# Mutational analysis of a nanobody designed against Llan_1459

The target is the UPF0235 protein Llan_1459 from Legionella. The binding site combines one face of a helix near its C-terminus with its N-terminal segment and neighbouring loops. All structures and binding effects described here are computed, and none is measured.

Target sequence: MSCPSWLKRAPRQLQLEVKIKPGAKENKISLDSSGGLQISLQARPEDGKANKMLIQYLSKYLKVTQKQMSILRGATSRTKLLGIDSNDAEQERLVHLLFKVKQINYKT

Starting nanobody sequence: QVQLQESGGGLVQAGGSLRLSCAASGSNGIINGMGWYRQAPGKQREFVAISNIIYGYIAGSVKGRFTISRDNAKNTVYLQMNSLEPEDTAVYYCNVYYGDEDYWGQGTQVTVSA

Folding the sequences together gives this model.
Amino acid sequence: MSCPSWLKRAPRQLQLEVKIKPGAKENKISLDSSGGLQISLQARPEDGKANKMLIQYLSKYLKVTQKQMSILRGATSRTKLLGIDSNDAEQERLVHLLFKVKQINYKT
Amino acid sequence: QVQLQESGGGLVQAGGSLRLSCAASGSNGIINGMGWYRQAPGKQREFVAISNIIYGYIAGSVKGRFTISRDNAKNTVYLQMNSLEPEDTAVYYCNVYYGDEDYWGQGTQVTVSA
């Protein structure tokens, strides 16, 4: 089985490529039909509110501090590269949590 | 309730191979995460490998020697362990994530002799 393309381990940092769906009814992490990592956010796509909500939601889900997280690329884009400051053991814990994320049913 | 049946542990000489299996029953849907942890005497439980329906991930300490696979029709996860070393000696635990809960197997002993 292959490793997901949206997950990269770097020295002292786990990197995640995420697709943002703003204006959703609830904050939710999921895999899309192609296996991409998707995060739905209640915030509308304007002026950094979605970015703040993204960091708040995902840090709580992954049980890391907000200070550990940064947006490395795509701050104004719906496709973002996130960094999570983490040692090797913490990166393995984060991978475990990310592999529990459910895939969206695509039958339509 | 999900029930887990682990198998495939035992005694093997260094350089040998074992294949662990964990079959999950009692689910009424897709089991998201299935994986393996291990615990050596006097140590904390350590992540080994995990899979979901699409992807697998192997801990860095065993990458290149261990592989994970699953049979979704049987809700069964496998851990192929090659080039075993005495440091791999541990109780290996199956972990299954279903219905927003983690389920743990009773564990199977793997012993690697020099």

Numbering is sequential along each chain and follows no antibody scheme. Mutated residues always belong to the binder. Each design is built from and compared with the current lead, initially the starting nanobody.

## Design 1

Ile53Asp and Gly56Arg alter CDR2, where Ile53 grazes target Met1 and Gly56 shares a backbone hydrogen bond with target Ser2. Evaluated for its effect on binding, the pair is predicted to be unfavorable. No reliable pose emerges, so contacts cannot explain the loss. Neither mutation is kept.

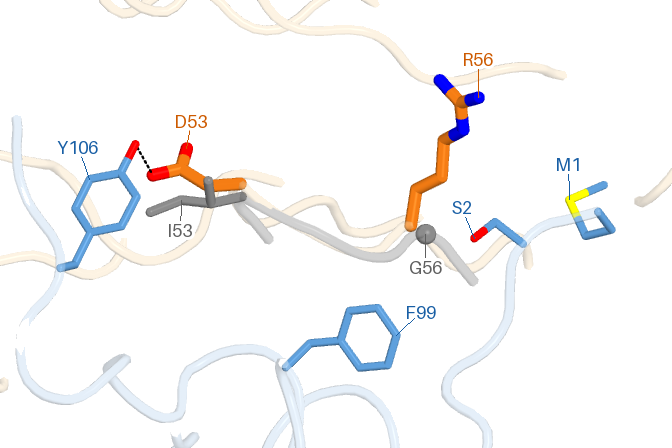
Gly56Arg and Ile53Asp with target Met1, Ser2, Phe99 and Tyr106, showing old side chains in gray, new ones in orange and target residues in blue. Each close-up shows one of several predicted models, with close polar atoms joined by dashes; the text follows the consensus of the predictions, so the two can differ.

## Design 2

Gly33Ile, at a CDR1 position in faint contact with target Phe99, accompanies Gly56Arg beside target Ser2. By the model's reckoning, this variant is a weaker binder than the current lead, which stands. Its placement is uncertain, but large side chains in place of two interface glycines may cause crowding.

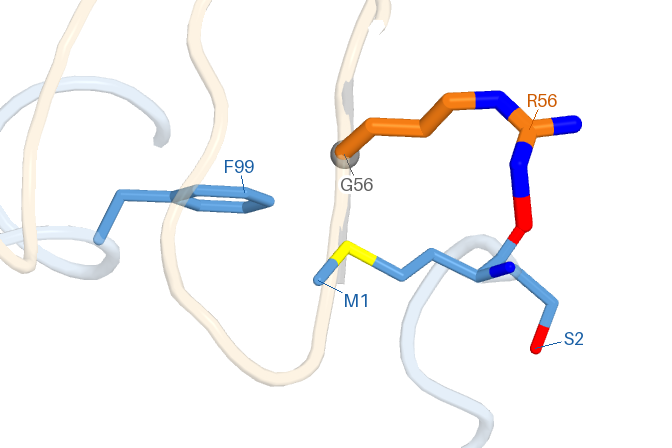
Gly56Arg with target Met1, Ser2 and Phe99.

## Design 3

Ser51Val, Ala59Tyr and Asp100Trp are combined. Ser51 rests against target Met1, Ala59 brushes target Glu92, and binder Asp100 has no consistent partner. The model expects binding to fall, and all three are dropped. Without a dependable structure, the cause remains open.

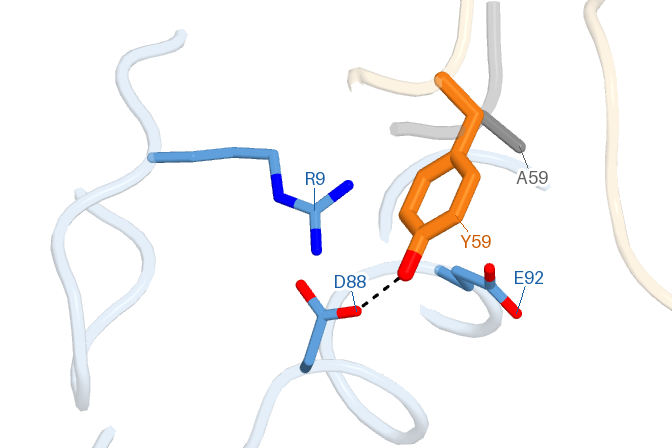
Ala59Tyr with target Arg9, Asp88 and Glu92.

## Design 4

Ile31Val shortens a CDR1 residue with no stable target contact, while Ile54Leu reshapes a CDR2 residue lying against target Gln103. For binding to the target, the pair is predicted to be beneficial, and it becomes the current lead. Val31 remains unengaged, and Leu54 lightly touches target Met1, Leu31, Gly35 and Gln103. Leucine may fit this partly hydrophobic patch better, although its effect cannot be separated from that of Val31.

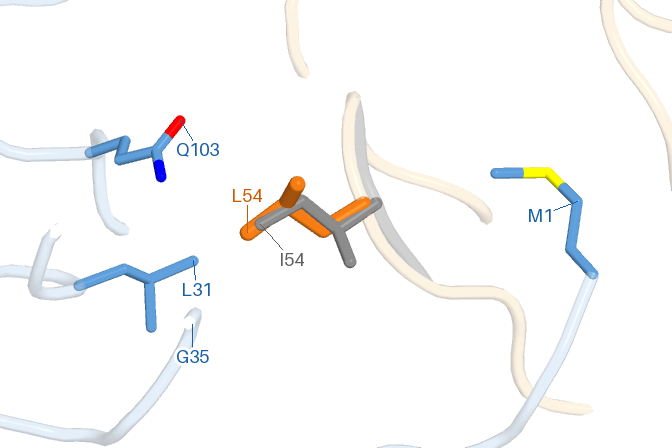
Ile54Leu with target Met1, Leu31, Gly35 and Gln103.

## Design 5

Asn28Thr changes a CDR1 residue that just reaches target Thr108, and Tyr98Gly removes a CDR3 ring with no lasting target contact. The variant's predicted affinity probably stays level with the current lead, which is retained. Neither new residue engages the target steadily, consistent with both positions being peripheral.

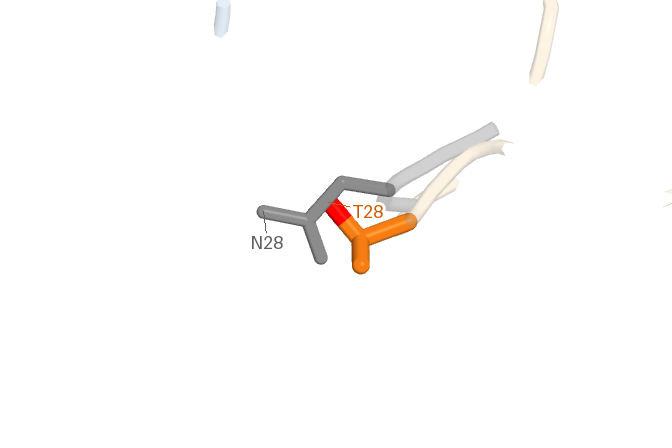
Asn28Thr, with no target residue near enough to be drawn.

## Design 6

Ser51Gly, Tyr55Trp and Gly56Arg all fall in CDR2. Ser51 contacts target Met1, and Gly56 bonds to target Ser2. Tyr55 nestles among target Pro4, Trp6, Gly35 and Phe99 and hydrogen-bonds to that glycine's backbone. The computed call on binding is strongly unfavorable, and the set is discarded. The complex cannot be placed with confidence. Tryptophan is larger than tyrosine and lacks its hydroxyl, so it may fit poorly, but the other mutations could also be responsible.

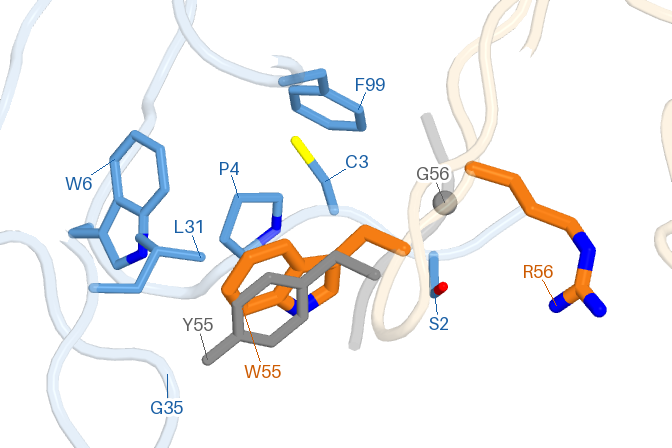
Tyr55Trp and Gly56Arg with target Ser2, Pro4, Trp6, Gly35 and Phe99.

## Design 7

Ile53Trp, Tyr57Met and Tyr97Trp span CDR2 and CDR3. In the current lead, Ile53 meets target Tyr106, Tyr57 lies across target Cys3, Arg9, Val95 and Phe99, and Tyr97 leans on target Lys100. The model rates this variant a much weaker binder, so the lead is unchanged. No trustworthy pose is found. One possible cause is losing the ring that bridges the target's N-terminal segment and helix.

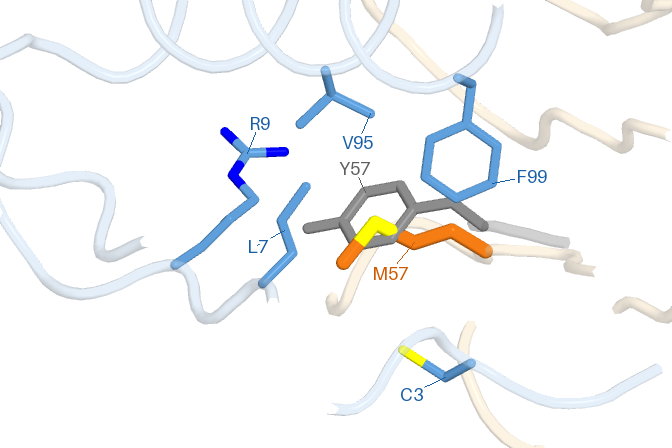
Tyr57Met with target Cys3, Leu7, Arg9, Val95 and Phe99.

## Design 8

Ile50Thr replaces a CDR2 side chain covering target His96 and Phe99, and Gly56His adds a ring beside target Ser2. The model expects binding to fall sharply, and neither is carried forward. The new contacts are unresolved. A smaller, more polar threonine may cover the helix less well, and histidine may crowd the backbone pairing.

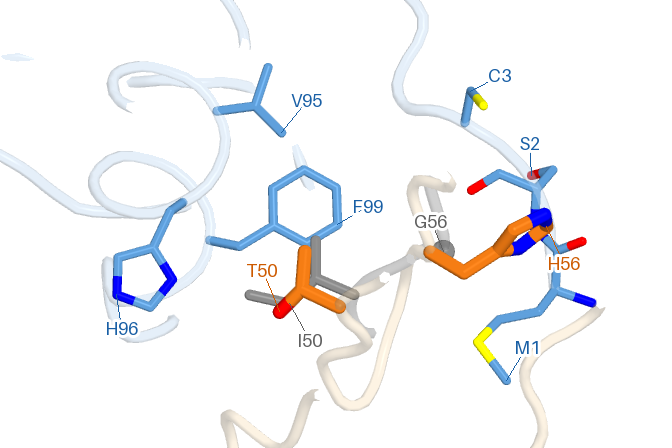
Gly56His and Ile50Thr with target Met1, Ser2, His96 and Phe99.

## Design 9

Ser51Thr adds a methyl group next to target Met1, while Leu54Ser replaces the leucine skimming target Met1, Leu31, Gly35 and Gln103. The pair is predicted to be harmful to binding and is set aside. Thr51 keeps the contact with target Met1, and Ser54 hydrogen-bonds to target Gln103. Binder Ile30 and Tyr55 also gain contacts with target Thr108 and Cys3, respectively. These gains do not explain the decline, which may reflect lost hydrophobic surface at position 54 or awkward branching at 51.

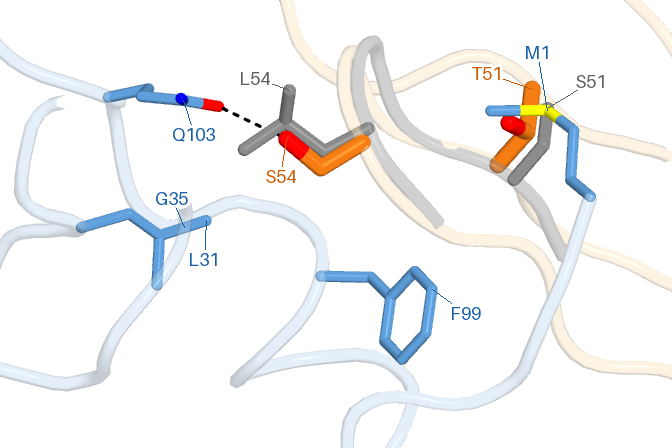
Leu54Ser and Ser51Thr with target Met1, Leu31, Gly35 and Gln103.

## Design 10

Asn52Thr and Tyr55Ser change two CDR2 residues that contact target Phe99, with Tyr55 also reaching target Pro4, Trp6 and Gly35. Predicted affinity probably sinks far below that of the current lead, which stays. The pose is indeterminate, but serine seems too short to fill the space the tyrosine occupies. Asn52Thr may contribute as well.

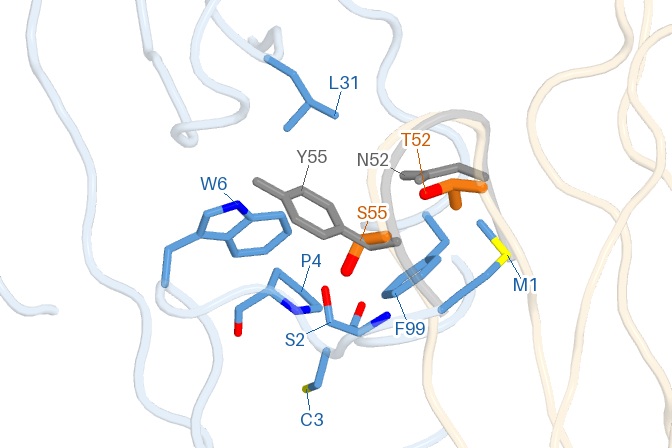
Tyr55Ser and Asn52Thr, overlaid on the earlier design's pose, with target Pro4, Trp6, Leu31 and Phe99.

## Design 11

Gly33Ala, Ile53Val and Tyr98Gly come together. Gly33 scarcely reaches target Phe99, Ile53 sits against target Tyr106, and Tyr98 has no regular partner. Evaluated for binding, the set receives a favorable prediction and becomes the current lead.

Ala33 now presses against target Lys100, Val53 only grazes target Met1, and Gly98 stays unengaged. Binder Asn52 gains a hydrogen bond to the backbone of target Phe99, while binder Asn32 loses one to that of target Val101. The alanine methyl may fill a small gap, though no mutation is tested alone. Tyr98Gly, also present in the neutral Design 5, seems the least likely contributor.

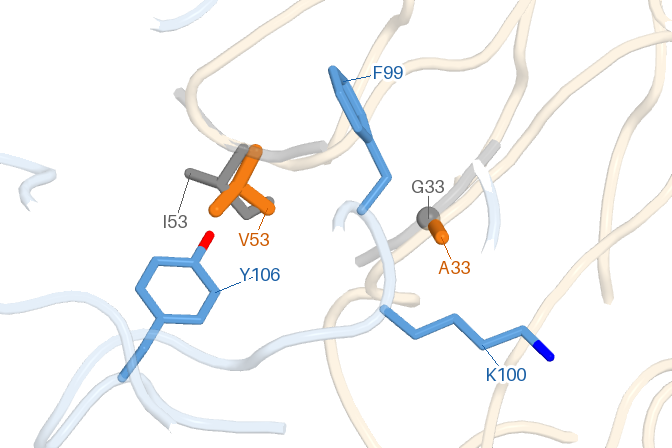
Ile53Val and Gly33Ala with target Phe99, Lys100 and Tyr106.

## Design 12

Asn28His changes a residue that now lacks a stable contact, and Tyr97Asp replaces the CDR3 ring resting on target Lys100. By the model's reckoning, this variant is a far stronger binder, and it takes over as the current lead.

His28 finds no steady partner, Asp97 still lies against target Lys100, and binder Asn32 gains a hydrogen bond to the backbone of target Phe99. A negative charge plausibly suits the lysine, which forms a salt bridge with binder Asp102. No salt bridge is modelled for Asp97 itself, however, and a role for His28 is not excluded.

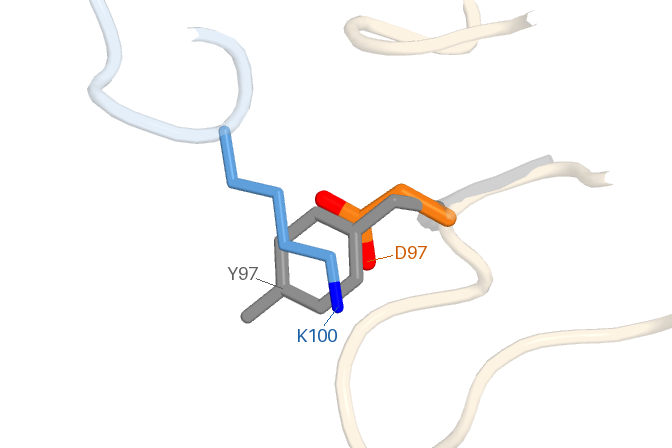
Tyr97Asp with target Lys100.

## Design 13

Asn32Trp, Ile50Leu and Gly56Tyr alter three interface residues. Asn32, in CDR1, hydrogen-bonds to the backbone of target Phe99, Lys100 and Val101. Ile50 covers target His96 and Phe99, and Gly56 pairs with target Ser2. The model expects binding to fall, and the lead is retained.

Trp32 spreads over target Lys100 through Gln103 and Tyr106, keeping the backbone bonds except that to the lysine. Leu50 preserves its partners, and Tyr56 keeps its bond while covering target Met1 through Cys3. Binder Val53 reaches target Tyr106 and binder Asp102 bonds to target His96, but binder Ala33 loses its packing against target Lys100. The added bulk may disturb a close fit despite the broader contact.

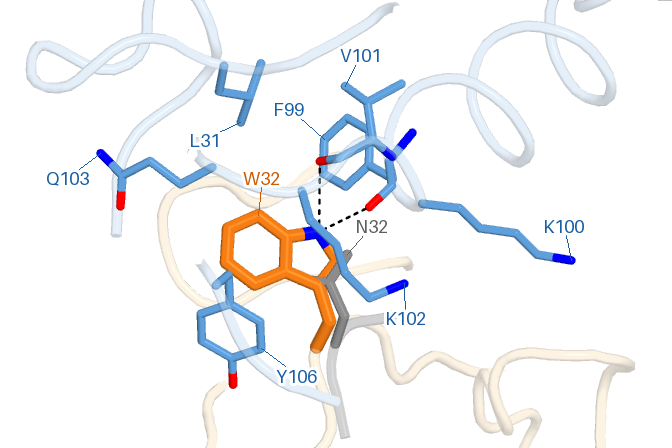
Asn32Trp with target Phe99, Lys100, Val101, Lys102, Gln103 and Tyr106.

## Design 14

Ser51Ala removes a hydroxyl beside target Met1. Tyr57Asp replaces the ring that spans target Cys3, Arg9, Val95 and Phe99 and hydrogen-bonds to the arginine. The pair is predicted to be very harmful to binding and is not kept.

Ala51 still meets target Met1. Asp57 forms a salt bridge with target Arg9 and touches target Val95 and Phe99, while target Cys3 passes to binder Tyr55. Binder Ile68 gains a backbone bond to target Met1, but binder Asn32, Ala33 and Asn95 lose interactions with target Phe99, Lys100 and His96, respectively. The charge pair apparently cannot replace the aromatic ring.

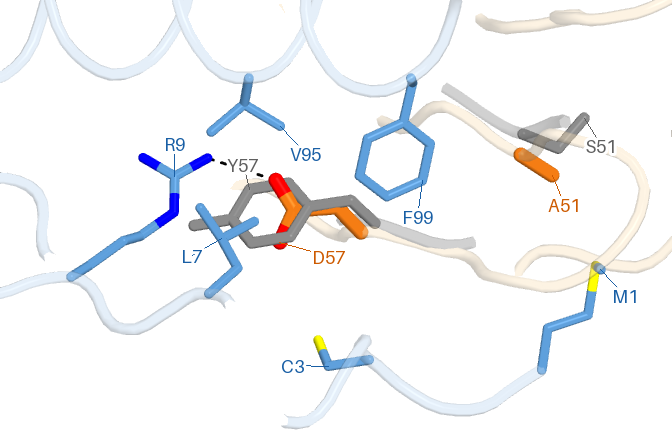
Tyr57Asp and Ser51Ala with target Met1, Cys3, Arg9, Val95 and Phe99.

## Design 15

Tyr55Asp and Tyr57Arg put charges in place of both tyrosines at target Phe99, which also contact target Trp6 and Arg9, respectively. Computed affinity probably drops well below that of the current lead, which remains. No credible pose results. Charged groups likely suit this largely hydrophobic surface poorly, and Arg57 could repel target Arg9.

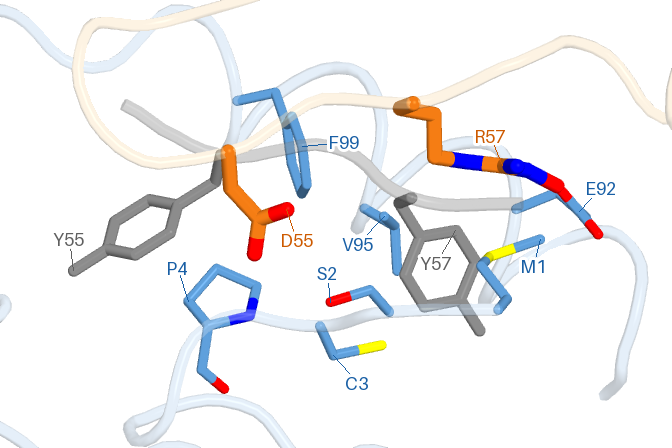
Tyr55Asp and Tyr57Arg with target Cys3, Pro4, Glu92, Val95 and Phe99.

## Design 16

Leu54Arg replaces the leucine loosely touching target Met1, Leu31, Gly35 and Gln103, and Gly56Glu changes the partner of target Ser2. The predicted effect on binding is unfavorable, and both are dropped. Arg54 hydrogen-bonds to the backbone of target Ser33 and Ser34 and lies against target Ser34 and Gly35. Glu56 keeps the backbone bond and contacts target Met1 and Ser2. Binder Tyr55 gains target Cys3, but binder Ser51 loses target Met1. A side chain can therefore fit at position 56, though perhaps by displacing the target's N-terminus.

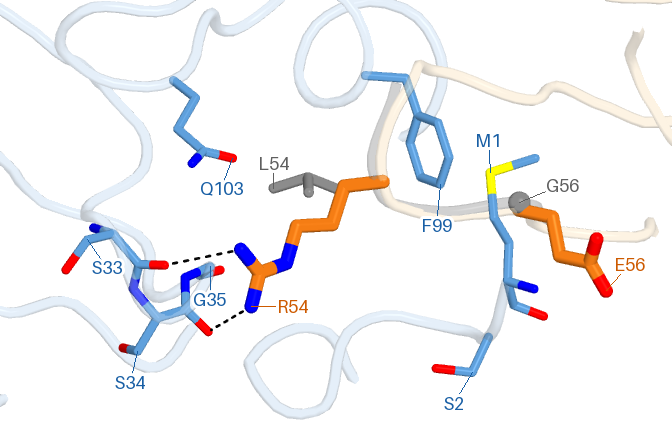
Leu54Arg and Gly56Glu with target Met1, Ser2, Ser33, Ser34 and Gly35.

## Design 17

Asp97Tyr restores the ring at the position touching target Lys100, and Gly99Arg changes a CDR3 residue with no persistent contact. The model judges the variant a weaker binder than the current lead, and it is not adopted. Tyr97 contacts target Lys100, Arg99 finds no steady partner, and binder Asn32 loses its bond to target Phe99. With His28 still present, this reversal supports a role for Asp97 in Design 12, although the added positive charge may also matter.

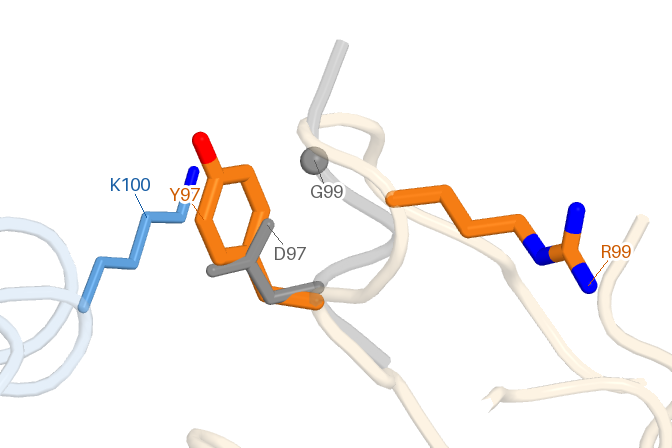
Asp97Tyr and Gly99Arg with target Lys100.

## Final design and target preferences

Design 12 is the best overall, carrying Asn28His, Ile31Val, Gly33Ala, Ile53Val, Ile54Leu, Tyr97Asp and Tyr98Gly. It is predicted to bind far better than the starting nanobody, with a confidently modelled interface.

Final nanobody sequence: QVQLQESGGGLVQAGGSLRLSCAASGSHGIVNAMGWYRQAPGKQREFVAISNVLYGYIAGSVKGRFTISRDNAKNTVYLQMNSLEPEDTAVYYCNVDGGDEDYWGQGTQVTVSA

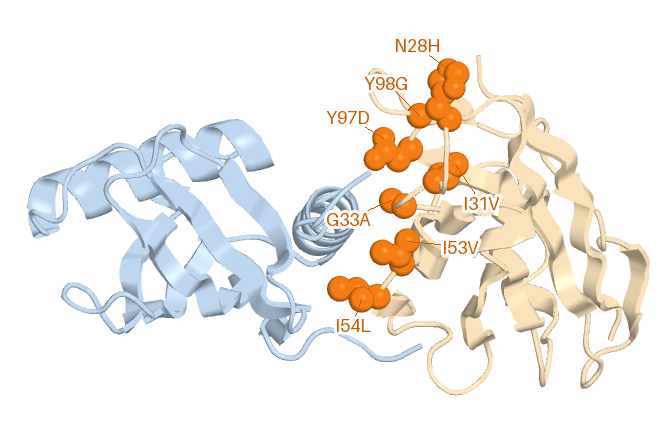
The final complex, with the target in pale blue, the binder in pale orange and side chains that differ from the start as orange spheres.

The predictions favor an aromatic and hydrophobic core around target Phe99, supplied by binder Ile50, Tyr55 and Tyr57, with binder Gly56 pairing with the target's N-terminal backbone. Binder Asn32 and Asn52 add hydrogen bonds to the backbone at the end of the target helix. Framework residues Tyr37, Phe47 and Arg70, never varied, contact target His96, Glu92 and Met1, respectively.

Around target Lys100, the predictions favor a small alanine at binder position 33 and acidic side chains at 97 and 102, while leucine suits position 54. They disfavor replacing either core tyrosine, adding a side chain at 56, placing bulk at 32 or 33, and making 54 polar. Because the mutations come in groups, each of these preferences remains an inference.